# Side-chain changes in a minibinder against a bacterial ArsR-type protein

The starting design was a 73-residue minibinder that laid an N-terminal loop and two helices across a mostly helical face of its target, a bacterial HTH arsR-type domain-containing protein.

Target sequence: MKRDIQKQNEEKLCFELAEFFKIFSDSTRIRILNLLKRQELSVGDIAEELKMHQSAISHQLRILKQSRLVKVRREGKNSFYSLDDEHIEIILQYGIDHINERGK

Starting design: LNLSGASPEQLDYLMRVIDSEYNTLDDFYEEQRRQRGGATEQELEDDRATEAMLAFMEEVYGIALRARAAADQ

This is the structural model for those sequences.
Amino acid sequence: MKRDIQKQNEEKLCFELAEFFKIFSDSTRIRILNLLKRQELSVGDIAEELKMHQSAISHQLRILKQSRLVKVRREGKNSFYSLDDEHIEIILQYGIDHINERGK
Amino acid sequence: LNLSGASPEQLDYLMRVIDSEYNTLDDFYEEQRRQRGGATEQELEDDRATEAMLAFMEEVYGIALRARAAADQ
């Protein structure tokens, strides 16, 4: 029983890693997630920081929201985006730490 | 990170996805850097995050490849 659950978890991890990596084929999405790592931002704030049109940012945020990487909080007419969970921040930091250890 | 219990089918899937997404991200990233000419502090931080993701893809691909090779025994 426990062995079957662990095996199922590892197969699910493969699938989830694959789905995670599919999101990062576009560096704009990485830039958005990196900005949100430290703070909650509106579409306008993100667009200003990245020097992109709001429509392009809104499109990327919709993709990230559908993939459950970001969440939205509405306050009046404004929408504020943040990371959906801490897993994204941890994964990004893990990659940076791992590369530094490997000889860079 | 341990993928040794994953099925060959899942390992093959993961490796195909990584290969495709890595090449796409790397090509796009290099072209963007070439075109911008210089970098702000925010852009340098974003570059580090992108480089970390590429390196993470390489690491996970290697883990999956070794697990896949072991499954062929």

The binder's loop covered target Leu13, Cys14 and Leu17, and its first helix ran from target Glu11 past Ala18 to Ile30. Its second helix reached the target's C-terminal region around Tyr94. In the middle, binder Leu14, Ile18, Met53, Phe56, Met57 and Val60 gathered around target Phe21.

All structures and binding outcomes here came from computation, with nothing measured.

## Variant 1: Q42I/A49V

Q42I/A49V was likely a wash. Binder Ala49 had rested against target Asn34, whereas valine met Lys37 and Leu92. Binder Gln42 had only grazed the target, and isoleucine found no lasting partner. Gains and losses may have cancelled, and the starting sequence remained the working design.

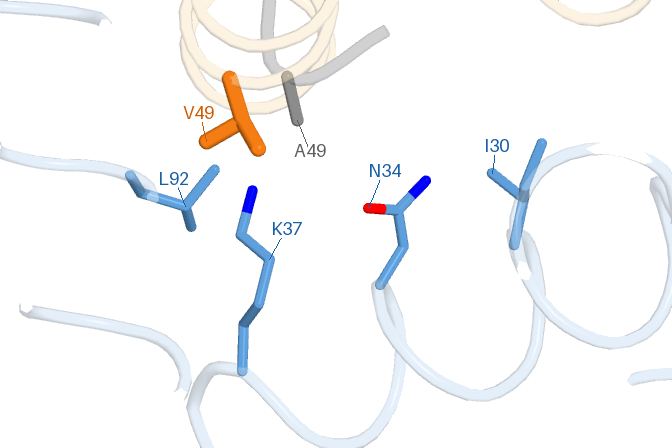
A49V near target Ile30, Asn34, Lys37 and Leu92, with the old side chain gray, the new one orange and target residues blue. Throughout, dashed lines are the polar contacts of just the one model drawn; the text goes by what most predictions agree on, which may be fewer bonds.

## Variant 2: E21G

Predicted binding improved with E21G. Binder Glu21 had leaned on target Lys22 and hydrogen-bonded to Ser25, while glycine only brushed Phe24 and Ser25. Elsewhere, binder Val17 gained contact with target Phe21 and binder Ala6 with target Cys14, although some polar links disappeared.

Burying a carboxylate means stripping away its water, so glutamate may have cost more than its hydrogen bond repaid. E21G was carried forward.

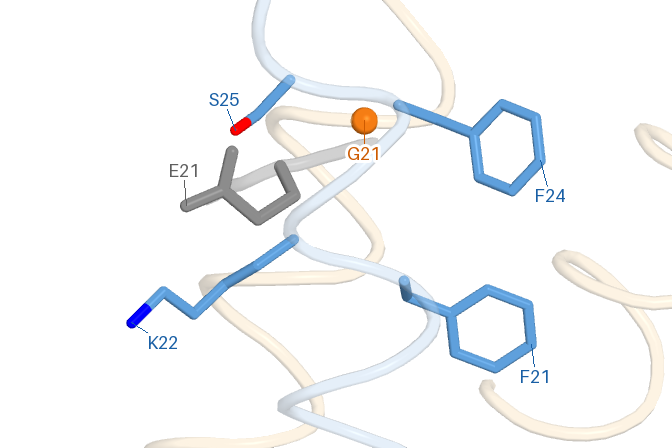
E21G beside target Phe21, Lys22, Phe24 and Ser25.

## Variant 3: L25Q

The L25Q variant, built from the working design, was predicted to be the weaker binder. Binder Leu25 had sat against target Ile30, and glutamine made no consistent contact. A polar amide was presumably a poor partner for that hydrocarbon side chain. Leucine stayed.

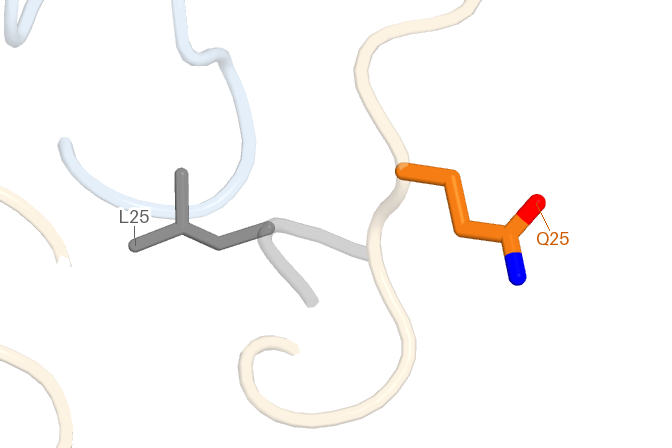
L25Q, with the old binder laid onto the new pose.

## Variant 4: V17A/E59S

V17A/E59S was likely a large improvement. Binder Ala17 kept valine's contacts with target Ala18 and Lys22 but gave up Phe21. Binder position 59 switched from target His98 to Ile99, and binder Leu1 picked up His98.

Smaller side chains may have let both helices seat more comfortably, though neither change was tested alone. Both entered the working design.

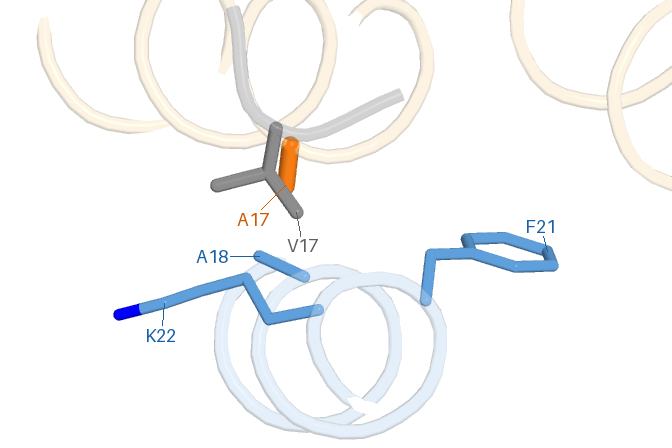
V17A with target Ala18, Phe21 and Lys22.

## Variant 5: G5F/Q42N

Modelled binding held about level with G5F/Q42N. Binder Phe5 kept glycine's backbone hydrogen bond to target Glu10 and spread over Arg3, Gln6 and Lys7. Binder Asn42 stayed against target Arg38 and added a backbone hydrogen bond.

However, the binder's loop lost contacts with target Leu13 and Cys14, and a ring on such polar surface probably offered little in return. Neither change was kept.

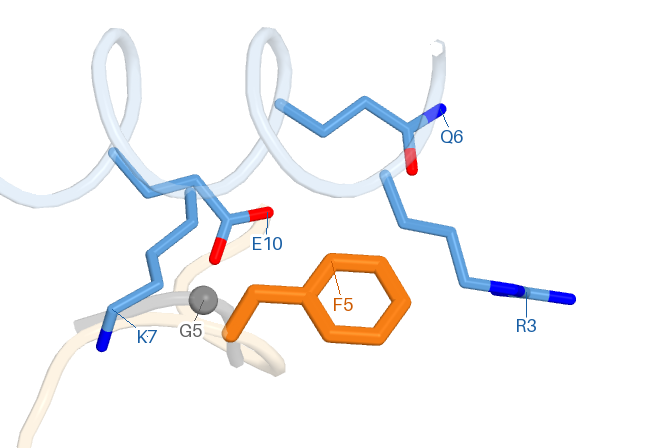
G5F among target Arg3, Gln6, Lys7 and Glu10.

## Variant 6: L1M/T50V

Made from the working design, L1M/T50V was computed to bind neither more strongly nor more weakly. Binder Leu1 had touched target Leu13, Leu17 and His98, while methionine met Leu17 and Tyr94, apparently an even trade. Binder Thr50 had only skimmed target Lys37, so valine lost little by lacking a partner. The pair was set aside.

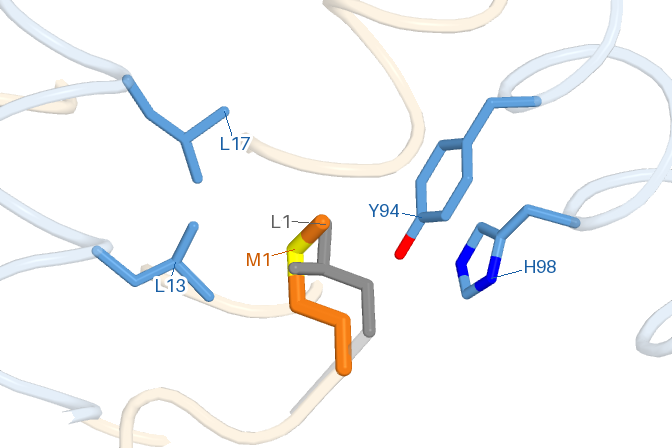
L1M near target Leu13, Leu17, Tyr94 and His98.

## Variant 7: N2S/S20D/F56I

N2S/S20D/F56I likely made little difference. Binder Ser2 turned a simple contact with target Glu10 into a hydrogen bond, and position 20 remained peripheral. Binder Ile56 retained target Phe21 and Gly95 but lost the ring's reach to Ile91 and Tyr94. A smaller hydrophobic residue thus seemed tolerable there, at least in this combination. None was adopted.

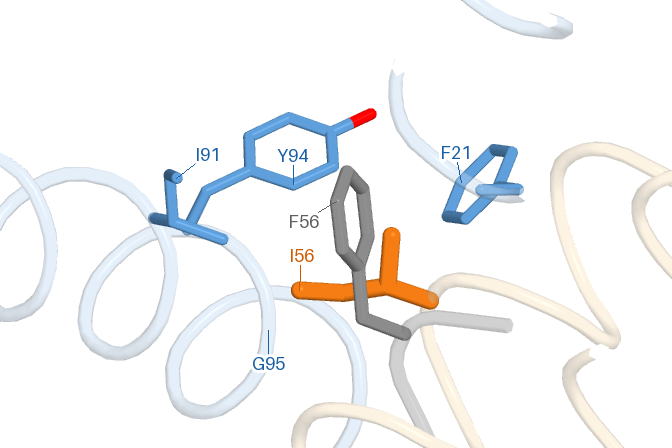
F56I with target Phe21, Ile91, Tyr94 and Gly95.

## Variant 8: L14H

Predicted binding worsened sharply with L14H. Binder Leu14 had nestled among target Cys14, Leu17 and Ala18, and the variant could not be placed reliably on the target. Histidine's flat, polar ring probably suited this nonpolar patch in neither shape nor chemistry. Because the change came alone, the loss could be traced to position 14, and leucine was retained.

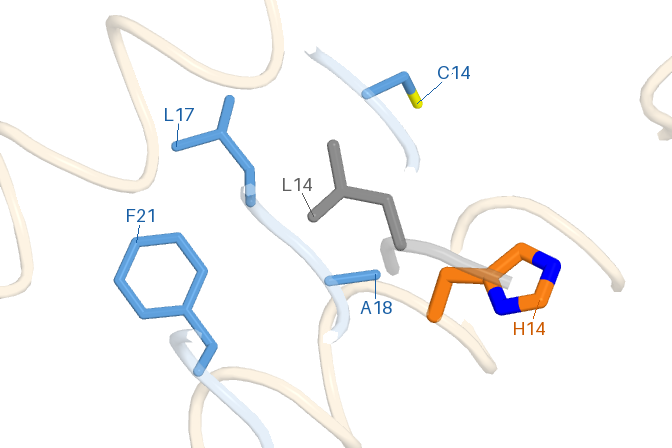
L14H laid onto the earlier design's pose, beside target Cys14, Leu17, Ala18 and Phe21.

## Variant 9: L25F/F28V/M57L

The L25F/F28V/M57L variant was expected to be a far weaker binder than the working design it came from. Binder Leu25 and Met57 had both touched target Phe24, and neither replacement did. Binder Phe28 had spanned target Ile30, Arg31 and Asn34, whereas valine met Ser27 and Ile30.

All three replacements were hydrophobic, which suggested that shape and reach mattered here too. The blame could not be divided, and all were dropped.

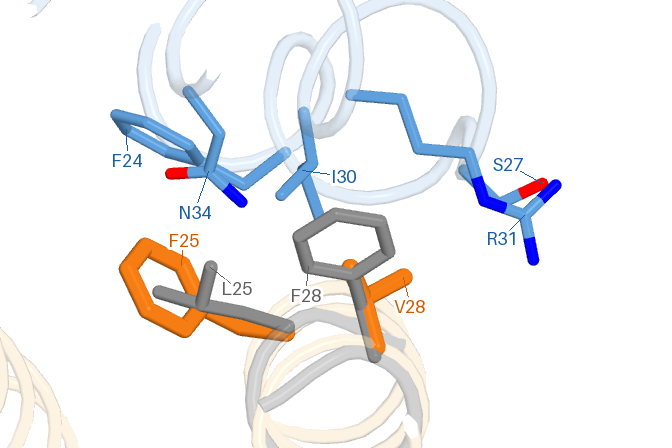
F28V and L25F near target Phe24, Ser27, Ile30, Arg31 and Asn34.

## Variant 10: I18V/F56Y/R66S

I18V/F56Y/R66S was likely a major setback, and it yielded no trustworthy bound structure. Binder Ile18 and Phe56 had both contacted target Phe21. Shortening one may have left a gap, and adding a hydroxyl to the other may have caused crowding. Any benefit from removing binder Arg66, whose positive charge lay near target Arg102, was outweighed. The working design stood.

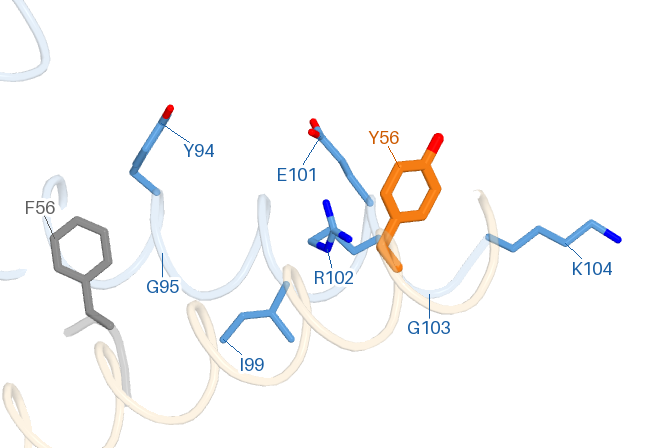
F56Y laid onto the earlier design's pose, with target residues including Tyr94, Gly95, Ile99 and Arg102.

## Variant 11: Q10W/T24K/M57Y

Computed binding fell steeply with Q10W/T24K/M57Y. Binder Trp10 added target Cys14 and Phe15 to glutamine's Glu11 contact, and binder Tyr57 kept methionine's partners while hydrogen-bonding to the backbone of target Phe21. Binder Lys24, however, retained only target Ser25, losing threonine's contacts with Ser27 and Ile30.

Binder Leu1 also let go of target His98. These mixed contacts did not explain so large a drop, and the set was discarded.

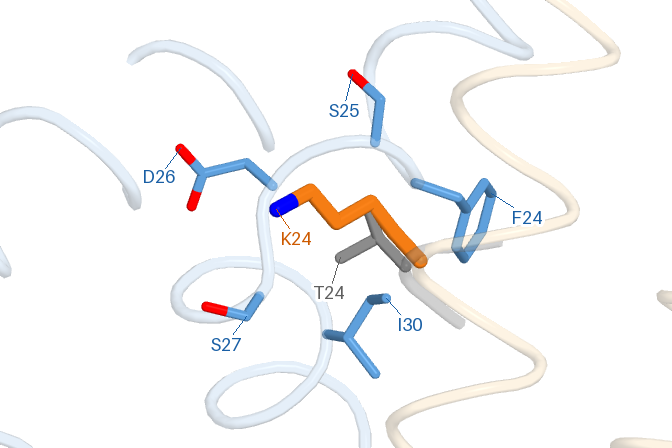
T24K beside target Phe24, Ser25, Asp26, Ser27 and Ile30.

## Variant 12: L14E/I18V

Built on the working design, L14E/I18V was predicted to be much the weaker binder, with no dependable placement. Glutamate put a charge where binder Leu14 had met target Cys14, Leu17 and Ala18, and valine shortened a side chain that had reached target Phe21. As with L14H, polarity at position 14 was a plausible cause, though I18V may have contributed. Neither was kept.

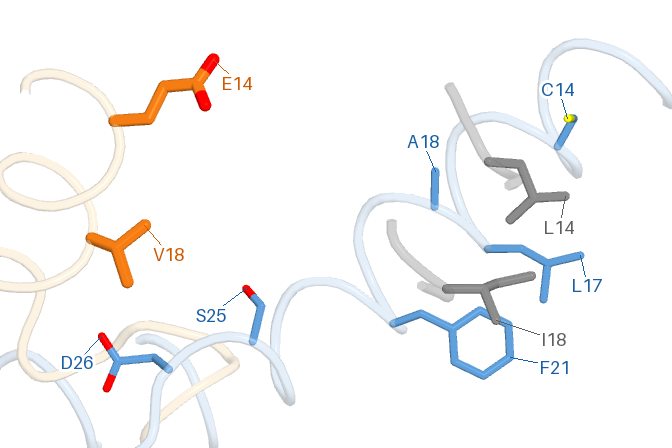
L14E and I18V laid onto the earlier design's pose, near target Cys14, Leu17, Ala18 and Phe21.

## Variant 13: N2S

N2S alone was likely a wash. Where binder Asn2 had rested against target Glu10, serine again formed a hydrogen bond, while binder Leu1 and Phe56 shed some contacts. A hydrogen bond at the rim competes with water, which may be why it bought nothing. Asparagine stayed.

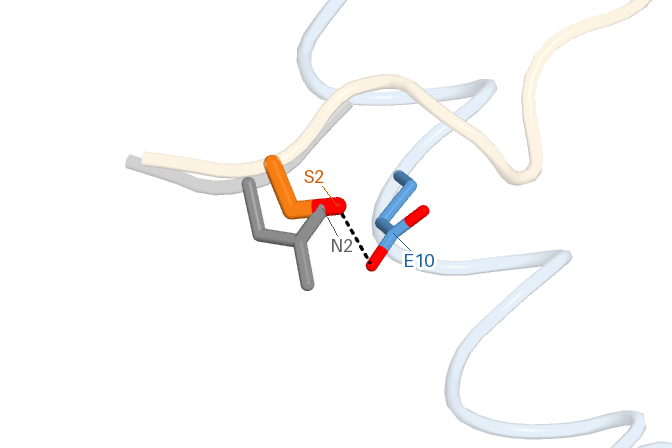
N2S next to target Glu10.

## Variant 14: L3V/L11E/F28A

Modelled binding worsened greatly with L3V/L11E/F28A, and the bound arrangement became uncertain. Binder Leu3 had covered target Leu13 and Cys14, and binder Phe28 had covered target Ile30, Arg31 and Asn34. Trimming both probably loosened two separate patches. Binder Leu11 had only grazed target Cys14, but its new charge could also have mattered. None was carried forward.

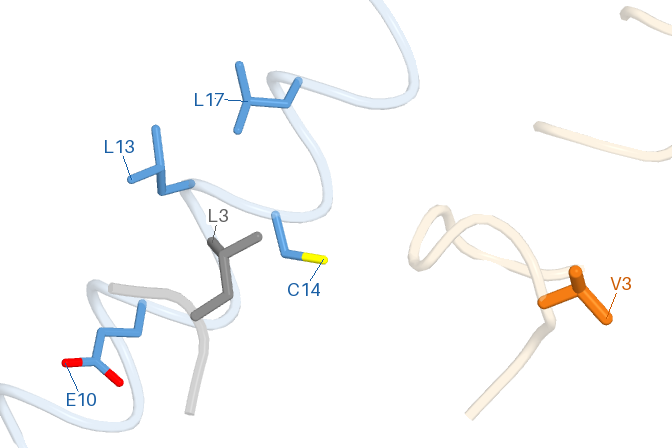
L3V laid onto the earlier design's pose, with target Glu10, Leu13, Cys14 and Leu17.

## Variant 15: Q10L/Q42E/A49K

The Q10L/Q42E/A49K variant was built from the working design and was predicted to be the stronger binder. Binder Gln10 had touched only target Glu11, while leucine also reached the nonpolar Cys14 and Phe15. Binder Glu42 added a salt bridge to glutamine's contact with target Arg38. Binder Lys49 lay against target Leu92, which alanine had scarcely reached, presumably using its long hydrocarbon stem.

Each was a plausible contributor, but none was isolated, and Trp10 had reached the same residues in a variant that fared badly. All three joined the working design.

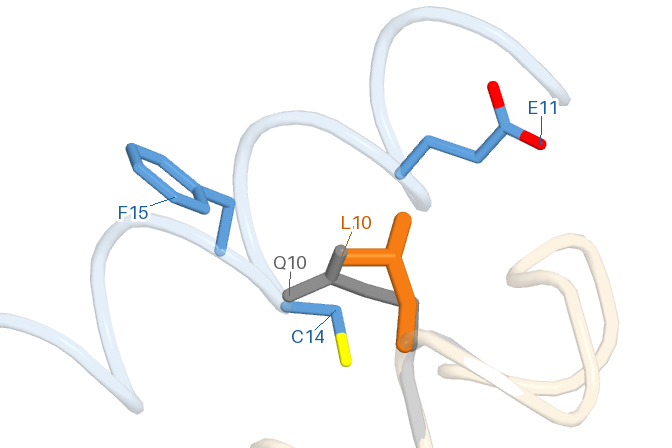
Q10L with target Glu11, Cys14 and Phe15.

## Variant 16: A17Y/A55Y/S59Y

A17Y/A55Y/S59Y was likely a severe setback, leaving no reliable model of the complex. Binder Ala17 had fitted against target Ala18 and Lys22, while binder Ala55 and Ser59 had lightly touched the surface around target Ile99. One or more of the bulky rings may have propped the helices off the target. The small residues stayed.

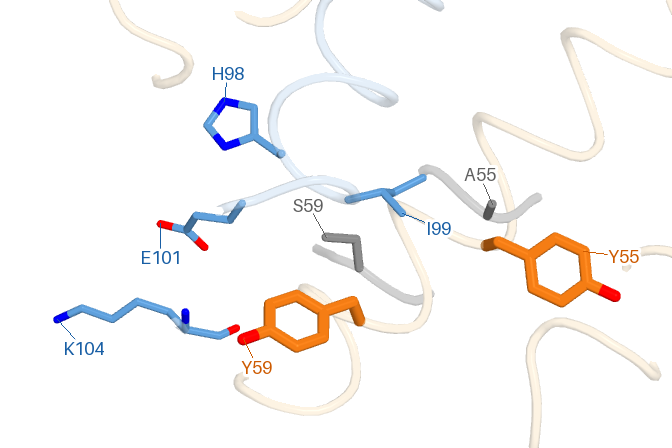
S59Y and A55Y laid onto the earlier design's pose, near target His98, Ile99, Glu101 and Lys104.

## Variant 17: S7D/M53R

Predicted binding dropped heavily with S7D/M53R, and no convincing bound position emerged. Binder Met53 had occupied a hydrophobic patch formed by target Phe20, Phe24 and Leu92, where burying arginine would be costly. That seemed the likelier cause, although binder Asp7 also brought a like charge toward target Glu11, which serine had just brushed. Both were dropped.

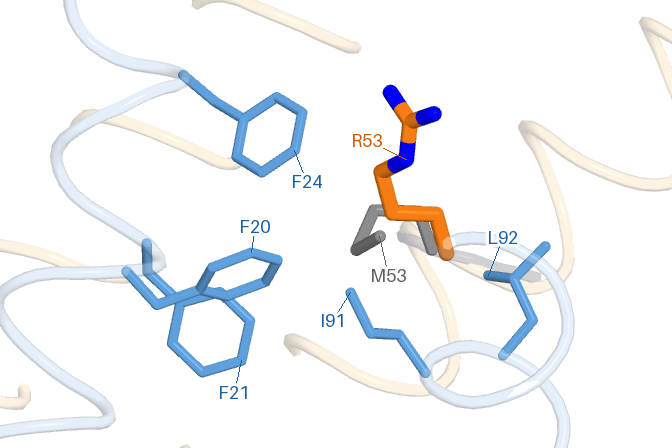
M53R laid onto the earlier design's pose, among target Phe20, Phe21, Phe24, Ile91 and Leu92.

## Variant 18: L14I/A17V/L25Y

Derived from the working design, L14I/A17V/L25Y was computed to be a far weaker binder and could not be positioned with confidence. Binder Leu14 and Ala17 had both met target Ala18, and two beta-branched replacements may have crowded it, although Val17 had been accommodated earlier. Tyrosine also put a larger, partly polar group where binder Leu25 had met target Phe24 and Ile30. None was kept.

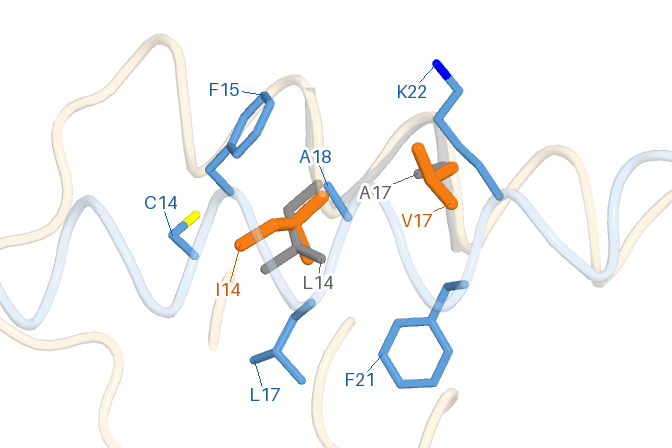
A17V and L14I laid onto the earlier design's pose, near target Cys14, Leu17, Ala18, Phe21 and Lys22.

## The resulting design

The best design was variant 15, which carried Q10L/V17A/E21G/Q42E/A49K/E59S relative to the start. It was predicted to bind far better than the starting design, with a confidently modelled interface.

Final sequence: LNLSGASPELLDYLMRAIDSGYNTLDDFYEEQRRQRGGATEEELEDDRKTEAMLAFMESVYGIALRARAAADQ

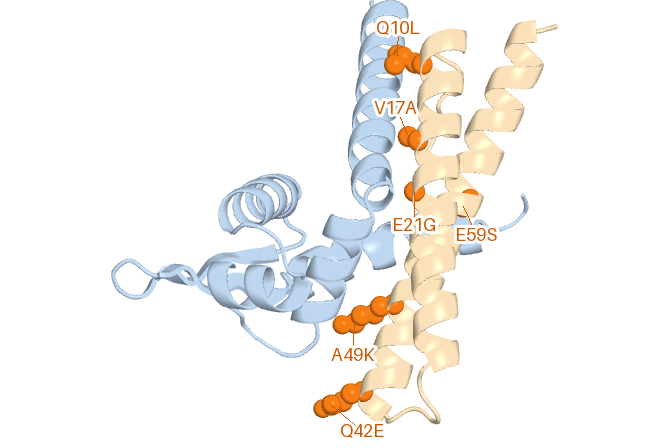
The whole final complex, with the target pale blue, the binder pale orange and side chains that differ from the start as orange spheres.

## What the target wanted from a binder

The predictions favored a closely fitted hydrophobic center. Binder Leu14 lay against target Cys14, Leu17 and Ala18, binder Ile18, Phe56, Met57 and Val60 surrounded target Phe21, and binder Met53 met target Phe20, Phe24 and Leu92. Binder Leu25 and Phe28 extended this surface over target Ile30, while binder Leu3 and Leu10 covered target Cys14.

They also favored small side chains at certain binder positions: glycine at 21 and, as a pair, alanine at 17 and serine at 59. The favored set containing Leu10 also placed an acidic residue at 42, facing target Arg38, and a long side chain at 49, reaching target Leu92.

The clearest things to avoid were polar replacements for binder Leu14 and Leu25. Combined changes argued less directly against charge at 53, a shortened side chain at 28, replacing Met57, and bulky rings across 17, 55 and 59. Extra contacts from the binder's loop to the polar rim around target Glu10 brought no predicted gain.